User: The target is the lysozyme inhibitor LprI N-terminal domain-containing protein from Burkholderiaceae, possibly just one domain of it: MERQIKNKAELRAMIRAEQQKWMECNGACFGDVCWQAPDAGGCNWDLSTMEGGDSAACLEKIRPFTTALREQYNIPNEGK

The starting nanobody is: QVQLQESGGGLVQAGGSLRLSCAASGRTFSVYDVGWFRQAPGKEREFVATIGSSDGSTYYTDSVKGRFTISRDNAKNTVYLQMNSLKPDDTAVYYCAAGVGLPFDYSKANEYRYWGQGTQVTVSS

Computed backbone of the complex, before any changes:
């Protein structure tokens, strides 16, 4: 089944809402959802670098959610 | 990926009850929003109920409110649909479906990525 399409702003908002569930994410912030050439699994986006707080702990807590998002959604191509 | 399997369907008299189960295997089940849809012969698949992953919010189509209850047990990777006061109009194949980031329109089948094979529910008069 092909991935559904969501824009970067929608995905960004979903991921930031997930961060709010976890104390480990206090003070941690990623910049954006970034386009990439489709990876081996076919996903054409990933998170930019996360900074602040305990970013490693935050990323670990949200990873099940971001993995599921990357399995379900792609973003529109950015004119490559 | 997640694989879904429904069970608990069968034949029941009007006014009776059934509990459907949707068992999941694969990745972490707790991140998925899980819904039930149903399809009667010759009709399009219609929304029945959904339970969200975030806060456990539940949503129901109007025709089942007060009669059906959706619940989840993340330790067992299972979602349940308790169906009470069943009516002949509830006769259908019931499908469970899963997606992430519960869509604004949780009633649309195309917002769910993973689907079970379905279980038949038949309500006799």
């Amino acid at each position: 089944m092909e991935r559904q399409i969501k824009n970067k702003a929608e995905l960004r908002a979903m991921i930031r809402a997930e961060q709010q569930k976890w104390m480990e994410c206090n003070g941690a912030c990623f910049g954006d959802v970034c386009w990439q050439a489709p990876d081996a699994g076919g996903c054409n986006w990933d998170l930019s670098t996360m900074e602040g707080g305990d970013s490693a702990a935050c990323l670990e807590k949200i990873r099940p959610f971001t993995t599921a998002l990357r399995e379900q959604y792609n973003i529109p191509n950015e004119g490559k | 990926q997640v694989q879904l399997q429904e069970s608990g369907g069968g034949l029941v008299q009007a006014g009776g009850s059934l509990r459907l189960s949707c068992a999941a295997s694969g990745r972490t089940f707790s991140v998925y929003d899980v819904g039930w849809f149903r399809q009667a012969p010759g009709k399009e698949r219609e929304f029945v109920a959904t339970i969200g992953s975030s806060d456990g919010s539940t949503y129901y189509t109007d025709s089942v409110k007060g009669r059906f209850t959706i619940s989840r047990d993340n330790a067992k990777n299972t979602v349940y649909l308790q169906m009470n006061s069943l009516k002949p109009d509830d006769t259908a194949v019931y499908y469970c479906a899963a997606g992430v980031g519960l869509p604004f329109d949780y009633s649309k089948a195309n917002e769910y990525r993973y689907w079970g094979q379905g279980t038949q529910v038949t309500v006799s008069s």

How does it sit on the target?

Expert: The structures and binding outcomes here are all computed, and none is measured. Numbering runs sequentially along each chain, without an antibody scheme.

The nanobody lies across a target helix and the neighboring N-terminal loop. In CDR1, T28 rests on the target's P64, V31 on P64 and F65, and Y32 on A68, while R27 forms a salt bridge with E71. In CDR2, S54 hydrogen-bonds to the target's K21.

In CDR3, V100 nestles against the target's F65, A68, L69 and Q72, and its backbone hydrogen-bonds to Q72 and Y73. The backbones of N110 and E111 bond to the target's Q4 and Q72, respectively, and R113 reaches the N-terminus. The binder's Y114 and framework Q1 both hydrogen-bond to E71.

User: With that design as the reference, what happens with G52F in CDR2 plus E111D and R113F in CDR3?

Expert: This mutant is predicted to bind worse. G52 has no lasting target contact, but the other mutations shorten the acid at 111 and remove R113's hydrogen-bonding side chain. No reliable pose emerges, and the blame cannot be assigned to any one mutation.

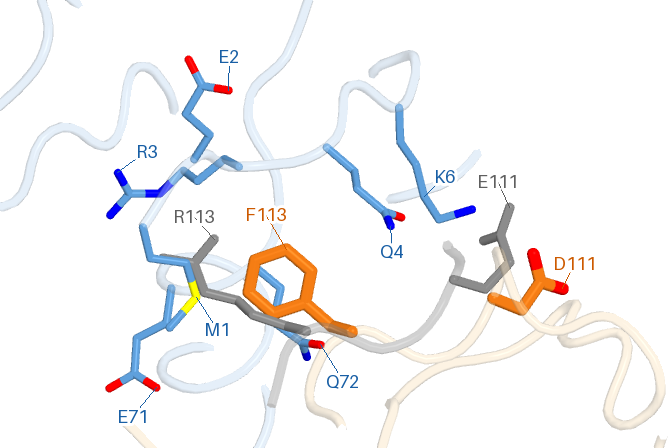
R113F and E111D near target M1 to Q4, K6, E71 and Q72, with old side chains gray, new ones orange and target residues blue. The close-ups each come from a single predicted structure, whose polar contacts are dashed; the discussion ignores those that don't recur across predictions.

User: What about R113F alone?

Expert: It is expected to be a stronger binder, and becomes the reference. Arginine hydrogen-bonds to the backbone of the target's M1, E2 and E71 and leans on M1 and Q72. Phenylalanine gives up those bonds but lies against M1, E2, R3, Q4, E71 and Q72. A flat ring probably covers this surface better, since even polar residues offer carbon stretches to pack against.

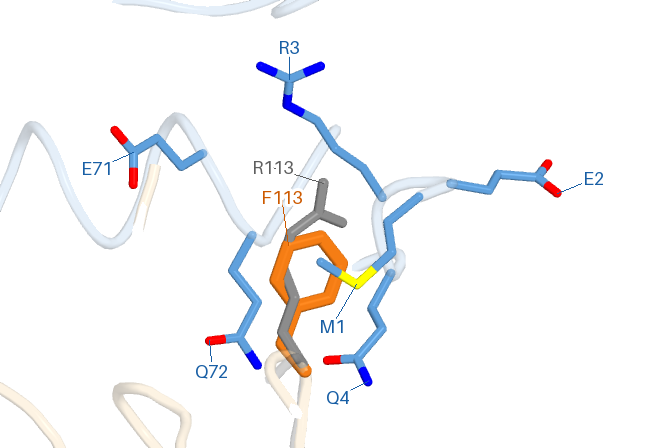
R113F beside target M1 to Q4, E71 and Q72.

User: How does G99T in CDR3 fare?

Expert: The prediction is that it binds worse. Glycine only grazes the target's Q72, whereas threonine hydrogen-bonds to it. The contacts do not explain the loss, and a new hydrogen bond evidently need not improve a design.

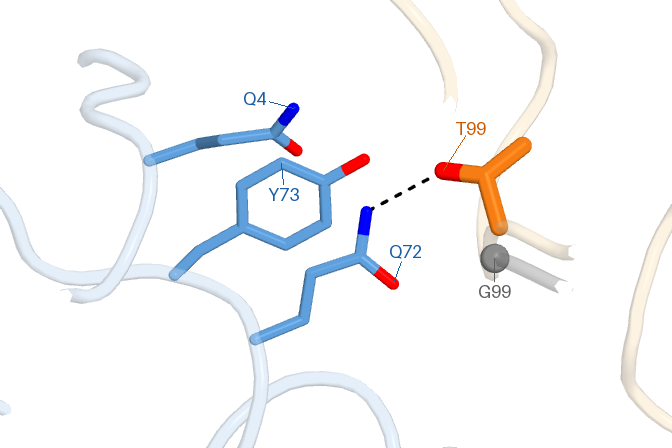
G99T with target Q4, Q72 and Y73.

User: And G52I in CDR2?

Expert: That mutant is expected to be a weaker binder. Neither residue keeps contact with the target, but nearby S54 loses its hydrogen bond to the target's K21. The branched side chain may shift CDR2.

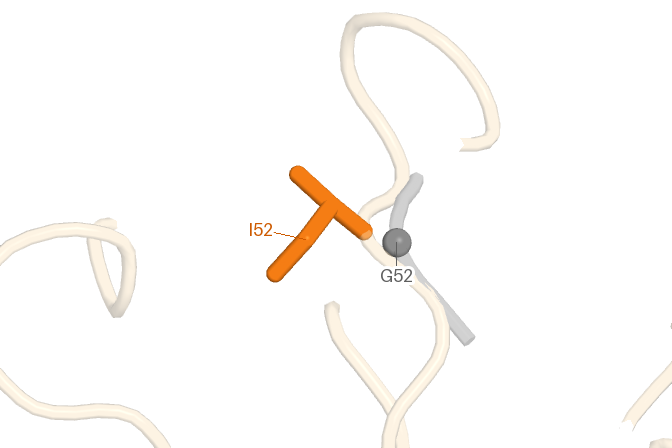
G52I, with no target residue close enough to draw.

User: Suppose T28V in CDR1 is combined with V100P and L102N in CDR3.

Expert: Together they are predicted to bind far worse, with no dependable pose. In the reference, T28 rests on the target's P64, L102 skims Q72 and Y73, and V100 anchors the helix contact. Proline lacks a backbone NH and could disrupt V100's hydrogen bonding, though that mutation is not isolated.

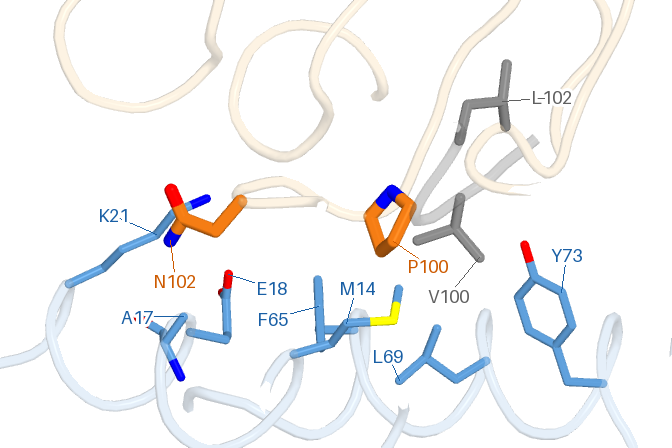
V100P and L102N with target M14, A17, E18, K21, F65, L69 and Y73.

User: What does N110F in CDR3 do?

Expert: A much weaker binder is expected. N110 bonds to the target's Q4 through its backbone, which phenylalanine could in principle also do, yet the mutant has no convincing placement. Asparagine may help shape the loop in a way that a large hydrophobic residue cannot.

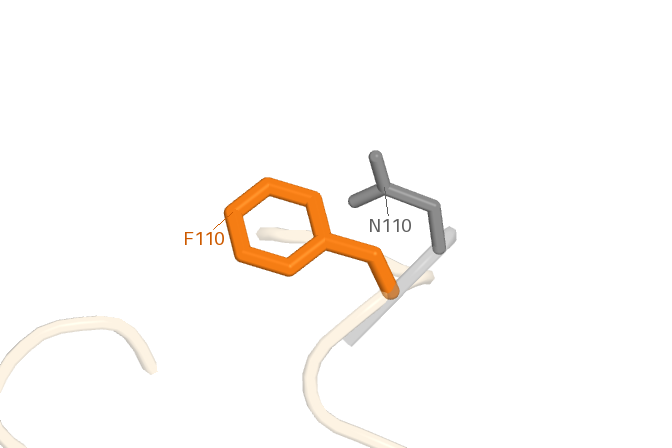
N110F, with no target residue near enough to show.

User: How about V31L in CDR1 with G101D and F113S in CDR3?

Expert: This combination is predicted to bind much worse, and its pose is uncertain. It enlarges the side chain on the target's P64 and F65, adds charge where glycine brushes K6, M14 and Y73, and removes the ring from the N-terminal loop. Any of these could contribute.

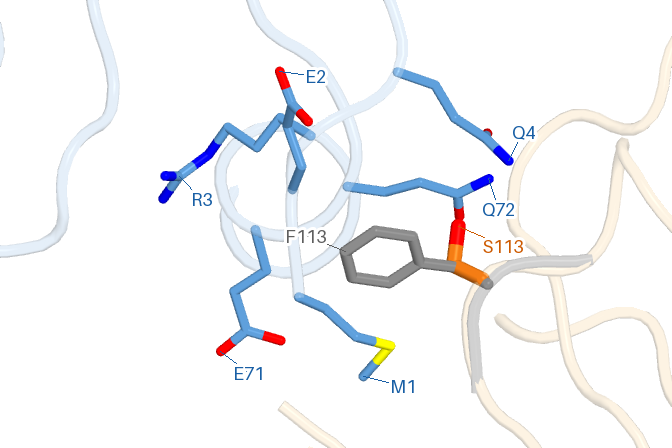
F113S laid onto the reference pose, beside target M1 to Q4, E71 and Q72.

User: And S54V in CDR2?

Expert: It is expected to be a far weaker binder. Valine lacks the hydroxyl that lets serine bond to the target's K21, and no trustworthy pose remains. The lost bond may matter, but so may placing a branched, greasy side chain in this turn.

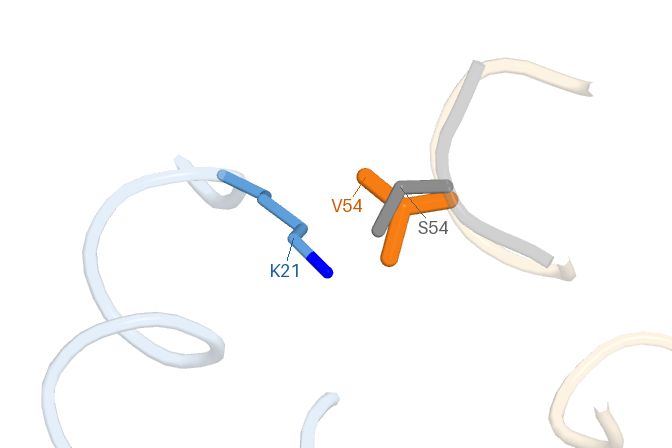
S54V beside target K21.

User: What if G52F and S54D in CDR2 come with F113Y?

Expert: The mutant is predicted to bind far worse. Aspartate could in principle pair with the target's K21 in place of serine, and tyrosine keeps a ring for the N-terminal loop, but no settled pose supports either idea. With new bulk at the noncontacting position 52 as well, the cause stays open.

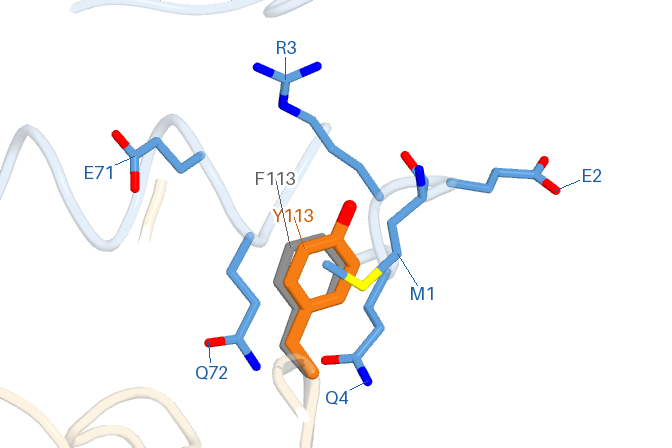
F113Y overlaid on the reference pose, with target M1 to Q4, E71 and Q72.

User: What comes of Y112T in CDR3?

Expert: Expect a much weaker binder. Y112 makes only glancing contact with the target's Q4, yet the threonine mutant cannot be placed reliably. So little contact does not explain the drop; perhaps the ring supports CDR3's own fold.

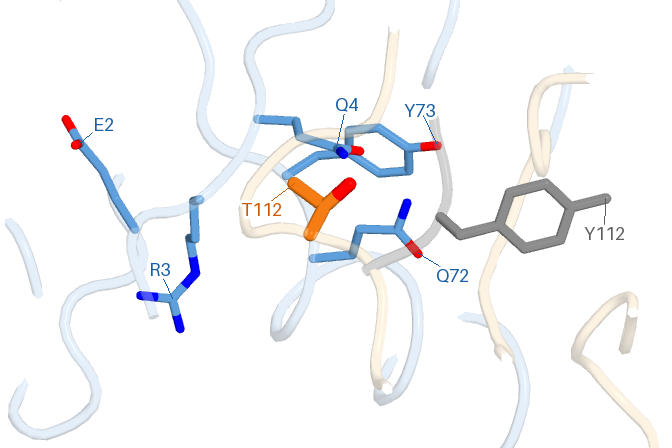
Y112T laid onto the reference pose, near target E2, R3, Q4, Q72 and Y73.

User: What about D33N in CDR1 together with G52I and G99T?

Expert: This mutant is predicted to bind far better, and becomes the reference, keeping F113. Positions 33 and 52 have no stable target contact before or after, while T99 hydrogen-bonds to the target's Q72, which glycine only grazes. R27 regains its packing on the target's E71, T28 leaves P64, and S54 loses its bond to K21.

G52I and G99T are each unfavorable alone, and D33N is not tested separately. Removing the charge at 33 might help the loops accommodate the larger residues, but the gain can be credited only to the combination.

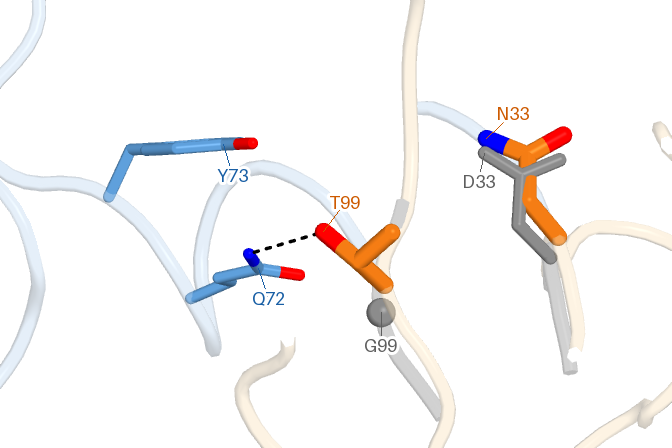
G99T and D33N with target Q72 and Y73.

User: From there, how does Y32V in CDR1 do?

Expert: It is expected to be a far weaker binder, without a credible pose. Tyrosine lies on the target's A68, whose small side chain leaves room for a ring against the helix. Valine is probably too short to fill that space.

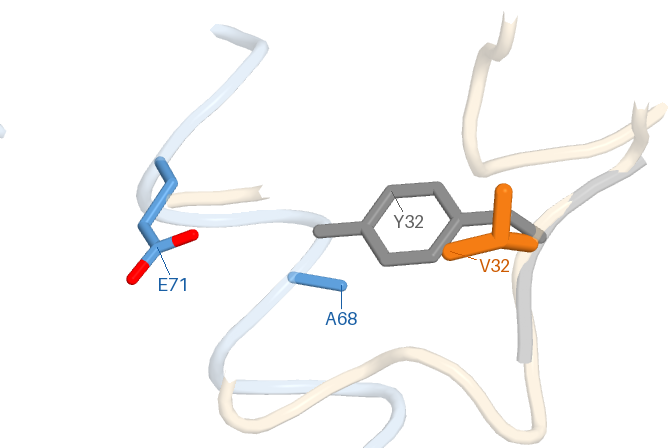
Y32V overlaid on the reference pose, beside target A68 and E71.

User: And V100T, E111R and F113Y, all in CDR3?

Expert: They are predicted to bind much worse, leaving the pose unresolved. Threonine brings a hydroxyl to valine's spot on the target's hydrophobic F65, A68 and L69. Arginine reverses a charge at the edge of Q4 and Q72, and tyrosine adds a hydroxyl to the ring on the N-terminal loop. Their separate effects are unknown.

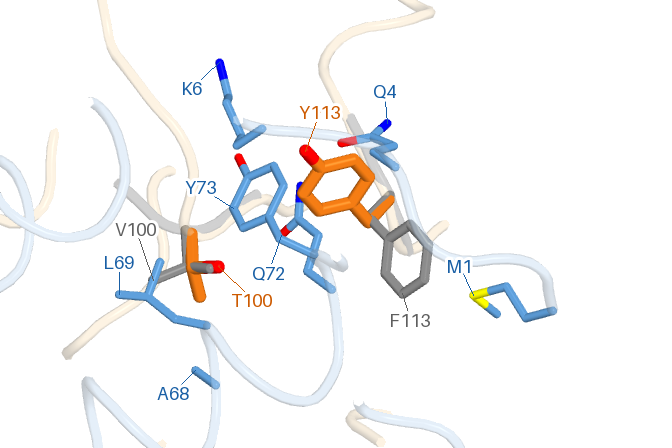
V100T and F113Y laid onto the reference pose, with target M1, Q4, K6, A68, L69, Q72 and Y73.

User: What does P103V in CDR3 change?

Expert: The result is expected to be a much weaker binder. Proline just brushes the target's K6, and valine makes no persistent contact. That small difference hardly explains the loss, so proline's rigidity may be holding the loop in shape.

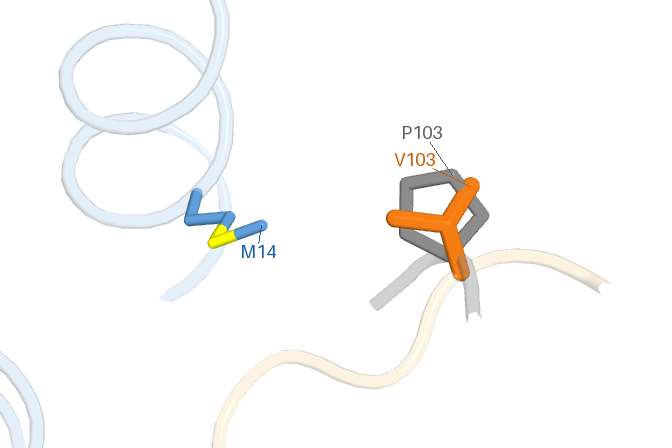
P103V near target M14.

User: How does E111K in CDR3 compare?

Expert: It is predicted to bind worse. Glutamate and lysine both only skim the target's Q4 and Q72, so direct contacts give no explanation. Positive charge may be less welcome near the target's R3 and K6, or within CDR3 itself.

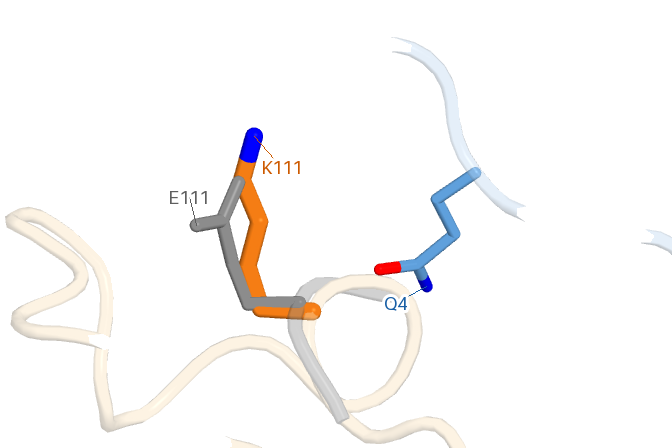
E111K beside target Q4.

User: And N110L in the same loop?

Expert: A weaker binder is expected. The backbone hydrogen bond to the target's Q4 survives, which points to the side chain. As with phenylalanine, a hydrophobic replacement may support the loop less well than asparagine does.

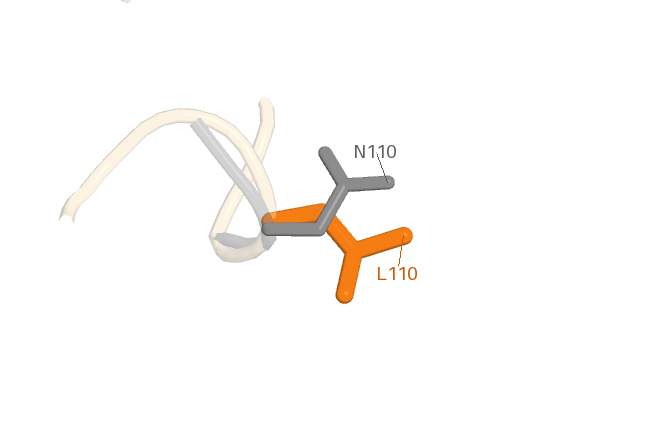
N110L, with no target residue within drawing range.

User: Which design is best overall, and what does this target want?

Expert: The best carries D33N, G52I, G99T and R113F. It has a confidently modelled interface and is predicted to bind far better than the start: QVQLQESGGGLVQAGGSLRLSCAASGRTFSVYNVGWFRQAPGKEREFVATIISSDGSTYYTDSVKGRFTISRDNAKNTVYLQMNSLKPDDTAVYYCAATVGLPFDYSKANEYFYWGQGTQVTVSS

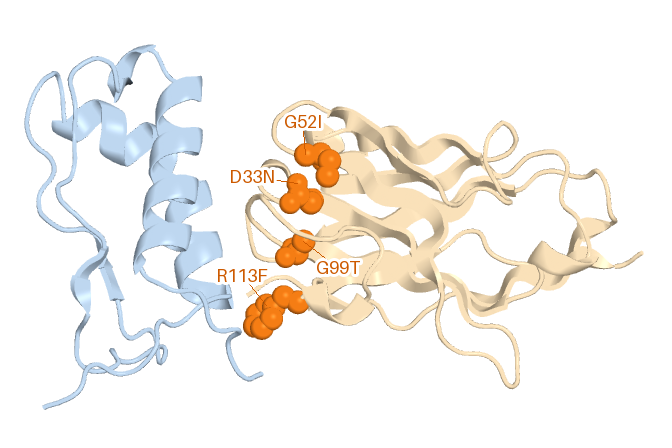
The whole final complex, with the target pale blue, the binder pale orange and side chains that differ from the start as orange spheres.

The predictions favor hydrophobic cover for the target's helix from P64 to L69, supplied by the binder's V31, an aromatic Y32 and a compact V100. Beside it they favor polar partners: R27's positive charge and hydrogen bonds from Q1 and Y114 for the target's E71, and T99 and the V100 backbone for Q72. The target's N-terminal loop prefers phenylalanine to arginine at binder position 113. T99 and I52 are favored only in the combination with N33.

The predictions also favor keeping P103, E111 and Y112, which have little target contact, along with N110, whose contact is through its backbone. Avoid shrinking Y32 or Y112 to valine or threonine, respectively, putting hydrophobic side chains at 54 or 110, or placing lysine at 111.